# A nanobody on the helix and sheet of NapD

The surface this nanobody covers on the bacterial chaperone NapD is one face of a helix, the loop after it and the neighboring edge of a β-sheet. All structures here are models, and every effect on binding is an estimate that no experiment has checked.

Target: MDISGLIIDTQEGAMDRVAAAVAALDGVEILRTVEPSRLLALVEADGIDPSMQLTEQIWAIPGVAAINLTCHYHDVEGDDDRRAGGAASLVDRIAPGRR

Starting nanobody: QVQLQESGGGLVQPGGSLRLSCAASGSTSSILVMGWYRQAPGKQRELVAAITSSGLTNYADSVKGRFTISRDNAKNTVYLQMNSLKPEDTAVYYCTAFDFSTFEQYWGQGTQVTVSS

Here is the predicted structure of the unmutated complex.
């Protein structure tokens, strides 16, 4: 599992259109909008390759101007080192009270 | 540890064309997106066009239909064909590259494009 917290900057006047397109992507969830032109989104994918594909799709949305990482969590092979609740803890740090 | 080298800027008359090039060198294996931003005097830097390694593109509304971005992945080079240039396109154009493994964005030093009679 690969989970990224992204800050997505939009061109002027494009935030609603970009938000709609981002929310339509399978595995991407908008956590909040920040006026005038910034989205905080969570990308959840089953591995690095799907995560790259989702990131490429976000970059291709008309009106996206920049993408920055705010946090990243990636499960590594080997079950004995996997921490329970790592992905949920990440979401709480990015968007406390989202739910 | 990615270096970006732009070329192709210059002075051109309204209605003219220029082709910008940008080559990436260094640790380029994780570059997912390359593109162009521009900054005119007194204005904020704005996205002009971006292209992903899979060939997906994004254009600013102000350049759609006039500018074309393309990419040669084997050379790690991005091109911007600029047609029907207007005085409003006058700016310093910056090449950029986005590395997916680090989420770092790299910038070139910029190349001046001036559209003037």
């Amino acid at each position: 599992m690969d989970i990224s917290g992204l800050i997505i900057d939009t061109q002027e006047g494009a935030m609603d259109r970009v938000a709609a397109a981002v929310a339509a992507l399978d595995g991407v969830e908008i956590l909040r909008t920040v006026e005038p032109s910034r989205l905080l989104a969570l990308v959840e994918a089953d591995g690095i390759d799907p995560s790259m594909q989702l990131t490429e799709q976000i970059w291709a949305i008309p009106g996206v101007a920049a993408i920055n990482l705010t946090c990243h969590y990636h499960d590594v092979e080997g079950d004995d080192d996997r921490r329970a609740g790592g992905a949920a803890s990440l979401v709480d740090r990015i968007a406390p009270g989202r739910r | 540890q990615v270096q970006l080298q732009e070329s192709g800027g210059g002075l051109v008359q309204p209605g003219g064309s220029l082709r910008l090039s940008c080559a990436a060198s260094g640790s380029t294996s994780s570059i997912l997106v390359m593109g162009w931003y521009r900054q005119a005097p007194g204005k904020q830097r704005e996205l002009v066009a971006a292209i992903t390694s899979s060939g997906l593109t994004n254009y600013a509304d102000s350049v759609k239909g006039r500018f074309t971005i393309s990419r040669d992945n084997a050379k790690n080079t991005v091109y911007l064909q600029m047609n029907s240039l207007k005085p409003e396109d006058t700016a310093v154009y910056y090449c950029t590259a986005f590395d997916f493994s680090t989420f770092e964005q790299y910038w070139g030093q910029g190349t001046q494009v001036t559209v003037s009679s």

Numbering runs sequentially along each chain, not by an antibody scheme. Each mutant is built on the running best, initially the starting nanobody, and compared with it.

## Contacts from the three CDRs

Problem: In CDR3, F103 rests on NapD's sheet residues L6 and L69. F103L would impair predicted recognition. True?

Solution: True, the model predicts impaired recognition. Leucine touches target L69 and C71 but loses L6, which suggests the larger ring spans this greasy patch better.

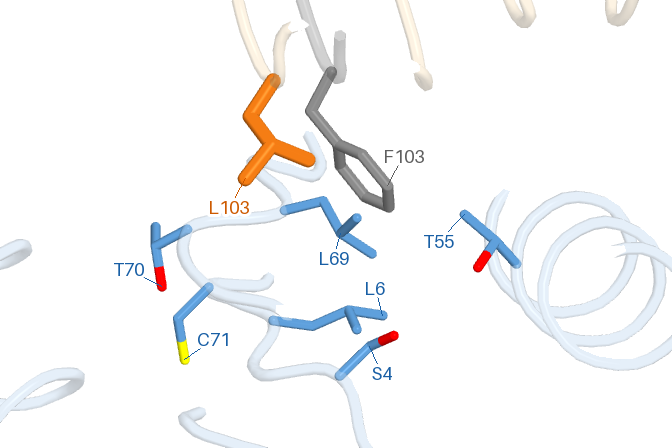
F103L near target L6, L69 and C71, with the old side chain gray, the new one orange and target residues blue. The close-ups each come from a single predicted structure, whose polar contacts are dashed; the description keeps to bonds found in a majority of the models.

Problem: T52, in CDR2, lies against E56 of NapD's helix. Would you expect T52K to help engagement?

Solution: No, it should hinder engagement severely. No reliable pose emerges. Lysine could complement glutamate's charge, but is probably too long for this spot.

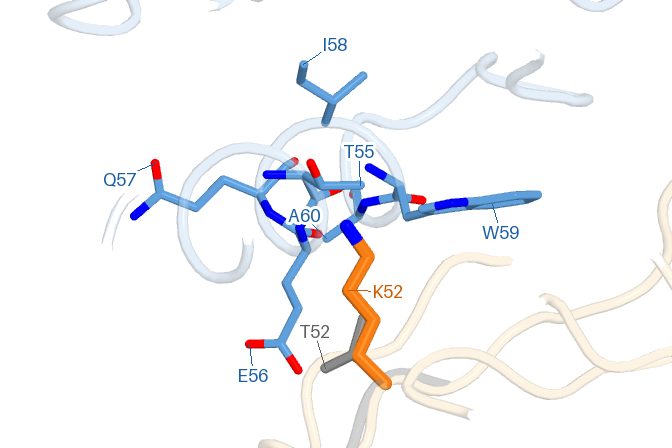
T52K laid onto the earlier pose, beside target E56, W59 and A60.

Problem: CDR1's L32 covers target M52, T55 and E56, T52 touches E56, and CDR3's F98 meets T55 and W59. Is L32D/T52S/F98W predicted to bind worse?

Solution: Yes, far worse, with no dependable placement. Aspartate may repel target E56 and tryptophan may crowd the helix, but neither effect is isolated.

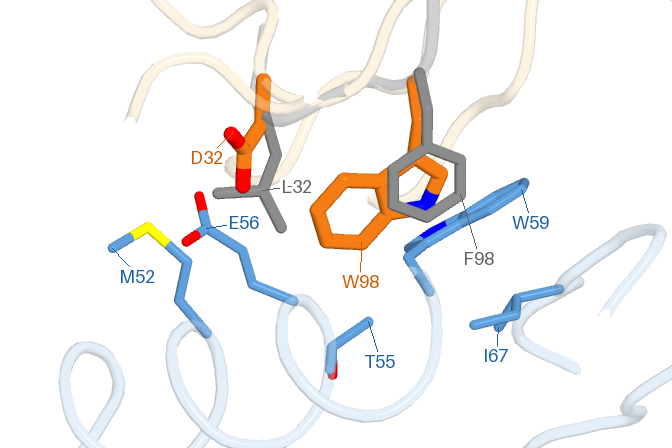
F98W and L32D near target M52, T55, E56 and W59.

Problem: S53, in CDR2, hydrogen-bonds to target E56 through both backbone and side chain. Is S53R a stronger predicted binder than the running best?

Solution: Yes, stronger, and it becomes the running best. Only the backbone bond remains. A positive charge near the glutamate may help, although no salt bridge appears.

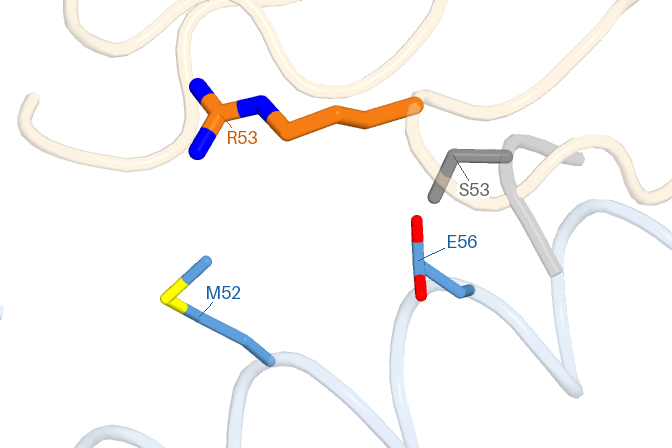
S53R beside target M52 and E56.

## CDR3 between helix and sheet

Problem: F98 now touches target W59, F100 covers I48, S51, M52 and T55, and F103 sits on L6 and L69. Should we expect F98Q/F100Y/F103L to leave binding intact, or change it?

Solution: Change it, for the worse, by prediction. The pose shifts. Y100 hydrogen-bonds to target S4, S51 and T55, and R53 pairs with target D49, but Q98 finds no lasting partner. L103 loses target L6, and the nanobody's Y37, R53 and N58 each lose a hydrogen bond, apparently outweighing the gains.

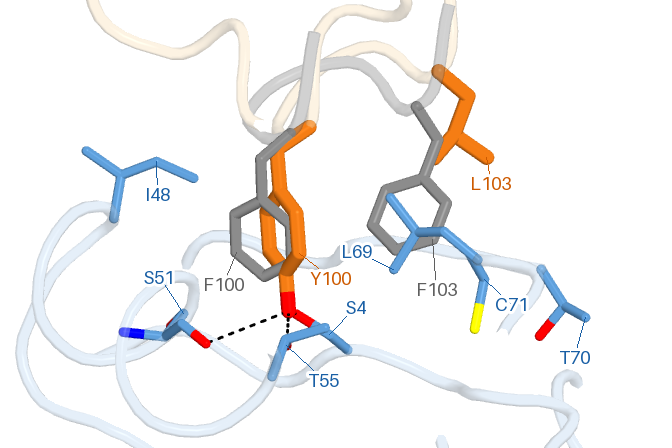
F100Y and F103L near target S4, S51, T55 and L69, with the old binder laid onto the new pose.

Problem: Start again from F98 on target W59 and F100 along the helix, and add S101, which has no consistent contact. F98Q/F100Y/S101I would impair predicted recognition. True?

Solution: Not true; modeled recognition improves greatly, making this the running best. Q98 hydrogen-bonds to NapD's W59 and I67 backbone, Y100 bonds to S51 and the M52 backbone, and I101 grazes L69. These polar groups plausibly suit partners scattered among the hydrophobic residues. Keeping F103 may explain the contrast with the previous mutant, though S101I differs too.

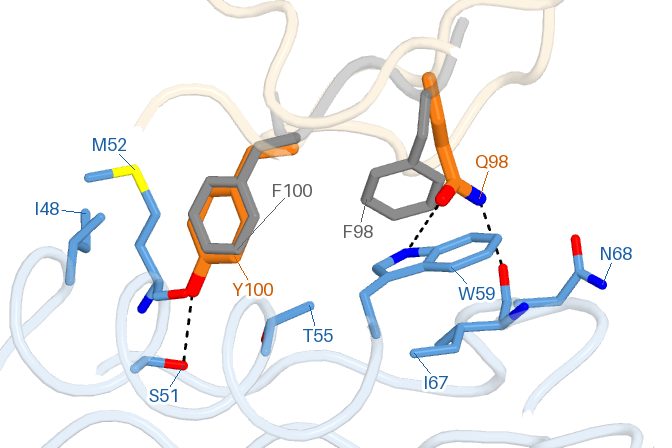
F100Y and F98Q near target S51, M52, W59 and I67.

## The loops around the helix

Problem: L32 covers target M52, T55 and E56, CDR2's L56 touches E56 and A60, and I101 skims L69. Would you expect L32P/L56M/I101F to help engagement?

Solution: No, it should hinder engagement badly. M56 adds target Q57 and F101 reaches I48, M52 and H72, but P32 hardly meets the helix, and F103 loses target L6 and T55. Proline may strip away useful packing, though the edits cannot be separated.

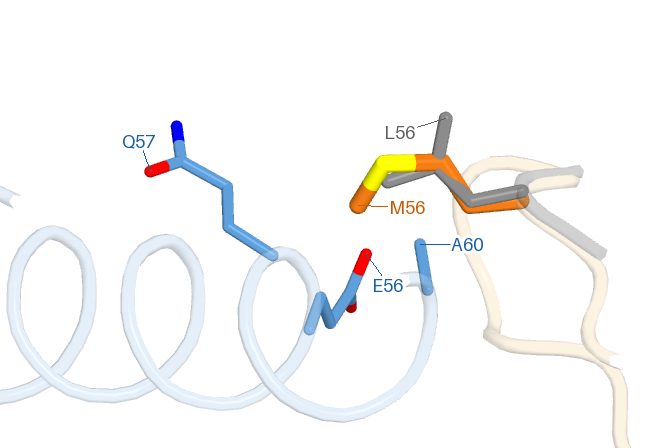
L56M beside target E56, Q57 and A60.

Problem: L32 lies on the helix. In CDR2, S54 hydrogen-bonds to target E56, and N58 to the backbone of W59, I61 and V64. Is L32S/S54H/N58T predicted to bind worse?

Solution: Yes, much worse, and the model cannot settle on a pose. Serine offers less greasy surface, histidine is bulky, and threonine lacks asparagine's amide; any could be responsible.

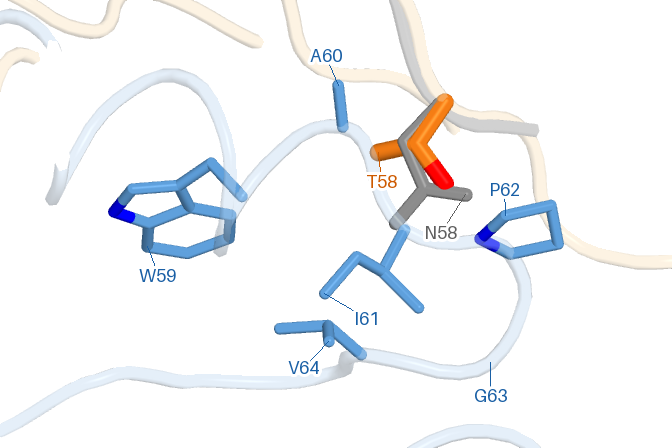
N58T near target W59, A60, I61 and V64.

Problem: T52 now hydrogen-bonds to target E56, N58 grips the helix end and loop, and F103 covers L6, T55, I67, N68 and L69. Is T52Y/N58V/F103S a stronger predicted binder?

Solution: No, far weaker, without a trustworthy pose. Tyrosine may not fit, valine's side chain cannot hydrogen-bond, and serine is small for the sheet patch. Their shares are unknown.

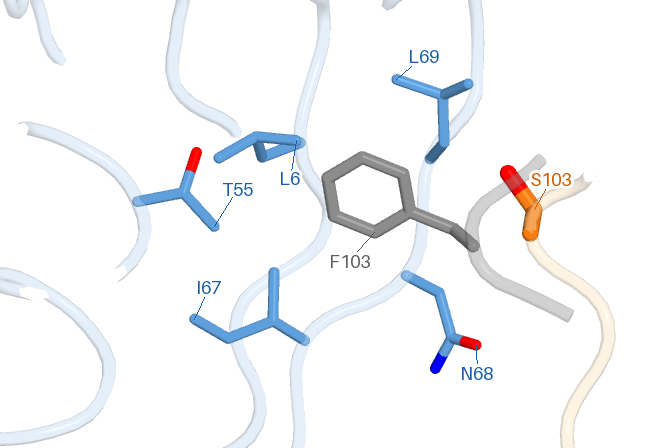
F103S laid onto the earlier pose, near target L6, T55 and L69.

Problem: L32 lies on the helix, T52 bonds to target E56, and F103 covers the sheet. Should we expect L32D/T52S/F103V to leave binding intact, or change it?

Solution: Change it, with a large predicted loss. S52 keeps the hydrogen bond, but D32 puts negative charge beside target E56, and V103 leaves L6 for the stretch from L69 to H72. Repulsion and poorer packing likely both contribute.

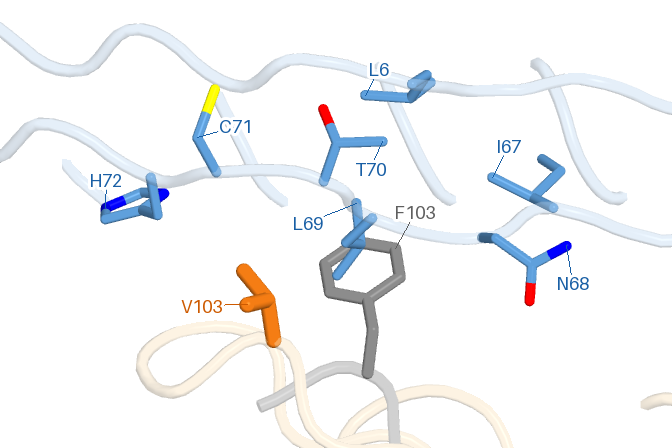
F103V near target L6 and residues I67 to H72.

Problem: Take L32 on target M52, T55 and E56 again, with F103 on the sheet. L32R/F103W would impair predicted recognition. True?

Solution: True, recognition would suffer in the model. W103 keeps the same partners, but R32 retains only target M52, and Q98 loses its bond to target W59. Even a charge opposite to the glutamate's may not replace leucine's packing, though tryptophan could share the blame.

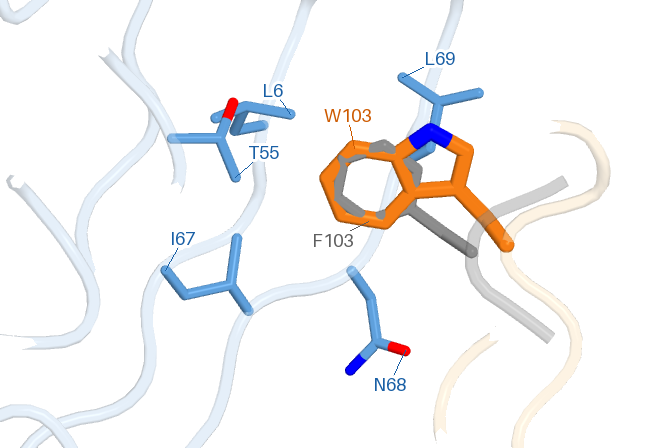
F103W against target L6, T55, I67, N68 and L69.

Problem: L32 rests on the helix, and CDR2's A50 touches target W59. Would you expect L32N/A50Y to help engagement?

Solution: No, it should hinder engagement sharply. No convincing complex forms. Asparagine may weaken hydrophobic contact, or tyrosine may overfill the space beside target W59.

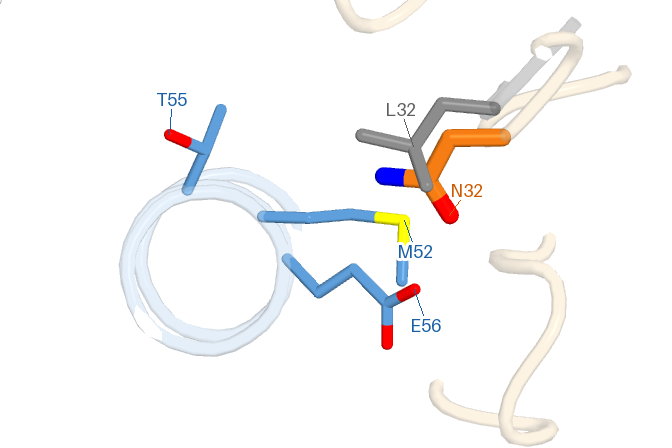
L32N near target M52, T55 and E56.

## Center and margins of the interface

Problem: T102, in CDR3, only brushes target L69. Is T102F predicted to bind worse?

Solution: No, about equally, and the edit is not kept. Framework D61 gains a hydrogen bond to target Q11, but the ring still just brushes L69, so it probably buries little.

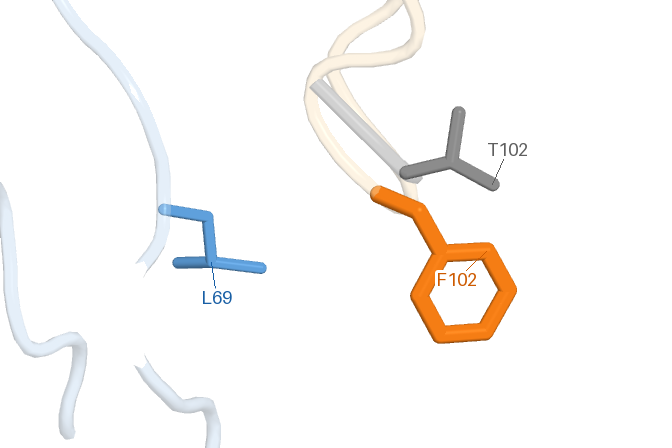
T102F near target L69.

Problem: T52 both touches and hydrogen-bonds to target E56. Is T52I a stronger predicted binder than the running best?

Solution: No, far weaker. Isoleucine adds contact with target W59 and A60 but has no hydroxyl for E56, and the nanobody's S54 and L56 also lose their hold on that glutamate. Together with T52K, this suggests the position needs a small polar side chain.

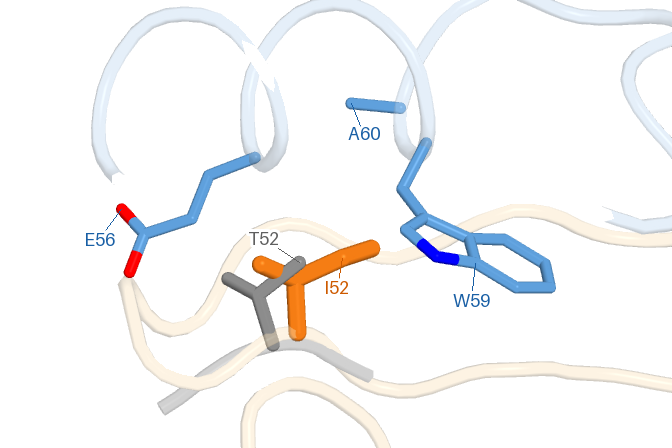
T52I beside target E56, W59 and A60.

Problem: CDR2's T57 grazes target A60, while F103 spans L6, T55 and I67 to L69. Should we expect T57V/F103I to leave binding intact, or change it?

Solution: Change it, for the worse, in the model. V57 stays marginal, while I103 trades most of the ring's partners for target T70 and C71. Y100 gains hydrogen bonds, yet the lost ring probably matters more, as with F103L.

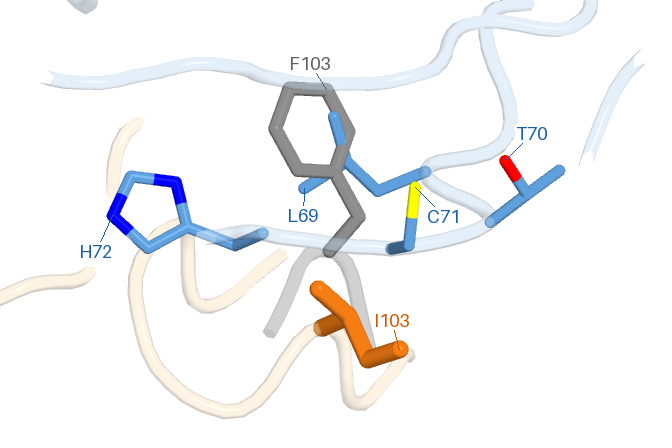
F103I near target L69, T70 and C71, with the old binder laid onto the new pose.

Problem: Neither CDR1's T28 nor CDR3's D99 keeps contact with NapD. T28I/D99T would impair predicted recognition. True?

Solution: Not true; predicted recognition improves, and both edits are kept. Neither new residue holds the target, but R53 regains a backbone bond to target E56, lost with the CDR3 changes, and I101 meets target H72. The benefit seems indirect, and the contacts do not reveal its cause.

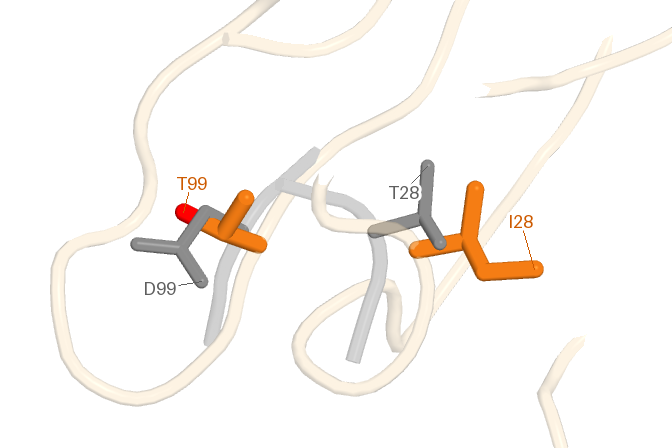
T28I and D99T, with no target residue close enough to draw.

## What NapD asks of a binder

The best design overall carries T28I/S53R/F98Q/D99T/F100Y/S101I. It has a confidently modeled interface and is predicted to bind far better than the starting nanobody.

Final nanobody: QVQLQESGGGLVQPGGSLRLSCAASGSISSILVMGWYRQAPGKQRELVAAITRSGLTNYADSVKGRFTISRDNAKNTVYLQMNSLKPEDTAVYYCTAQTYITFEQYWGQGTQVTVSS

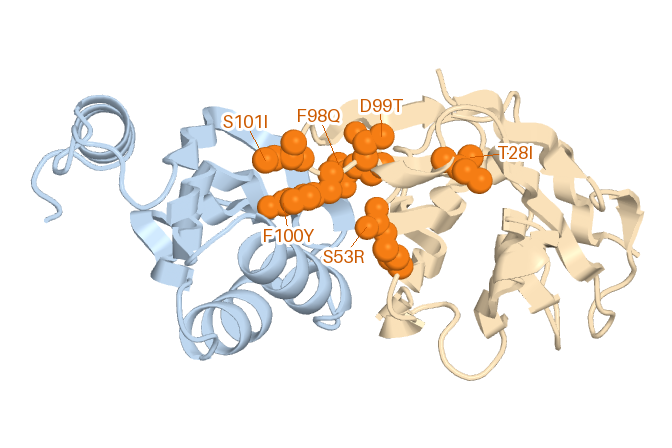
The final complex, with NapD pale blue, the nanobody pale orange and changed side chains as orange spheres.

The predictions favor a polar cluster around NapD's E56: small, hydroxyl-bearing T52 and S54, with arginine at 53. Beside it, they favor hydrophobic L32 on the helix and the ring of F103 over target L6 and L69. Q98 and Y100, favored as a set with I101, add hydrogen bonds to helix and sheet, while N58 and framework Y37 hold exposed target backbone.

They argue against longer or nonpolar residues at 52 and smaller ones at 103. Every mutant that replaces L32 or N58 also fares worse, though always with other edits present. Extra contacts are not expected to help when they displace these anchors.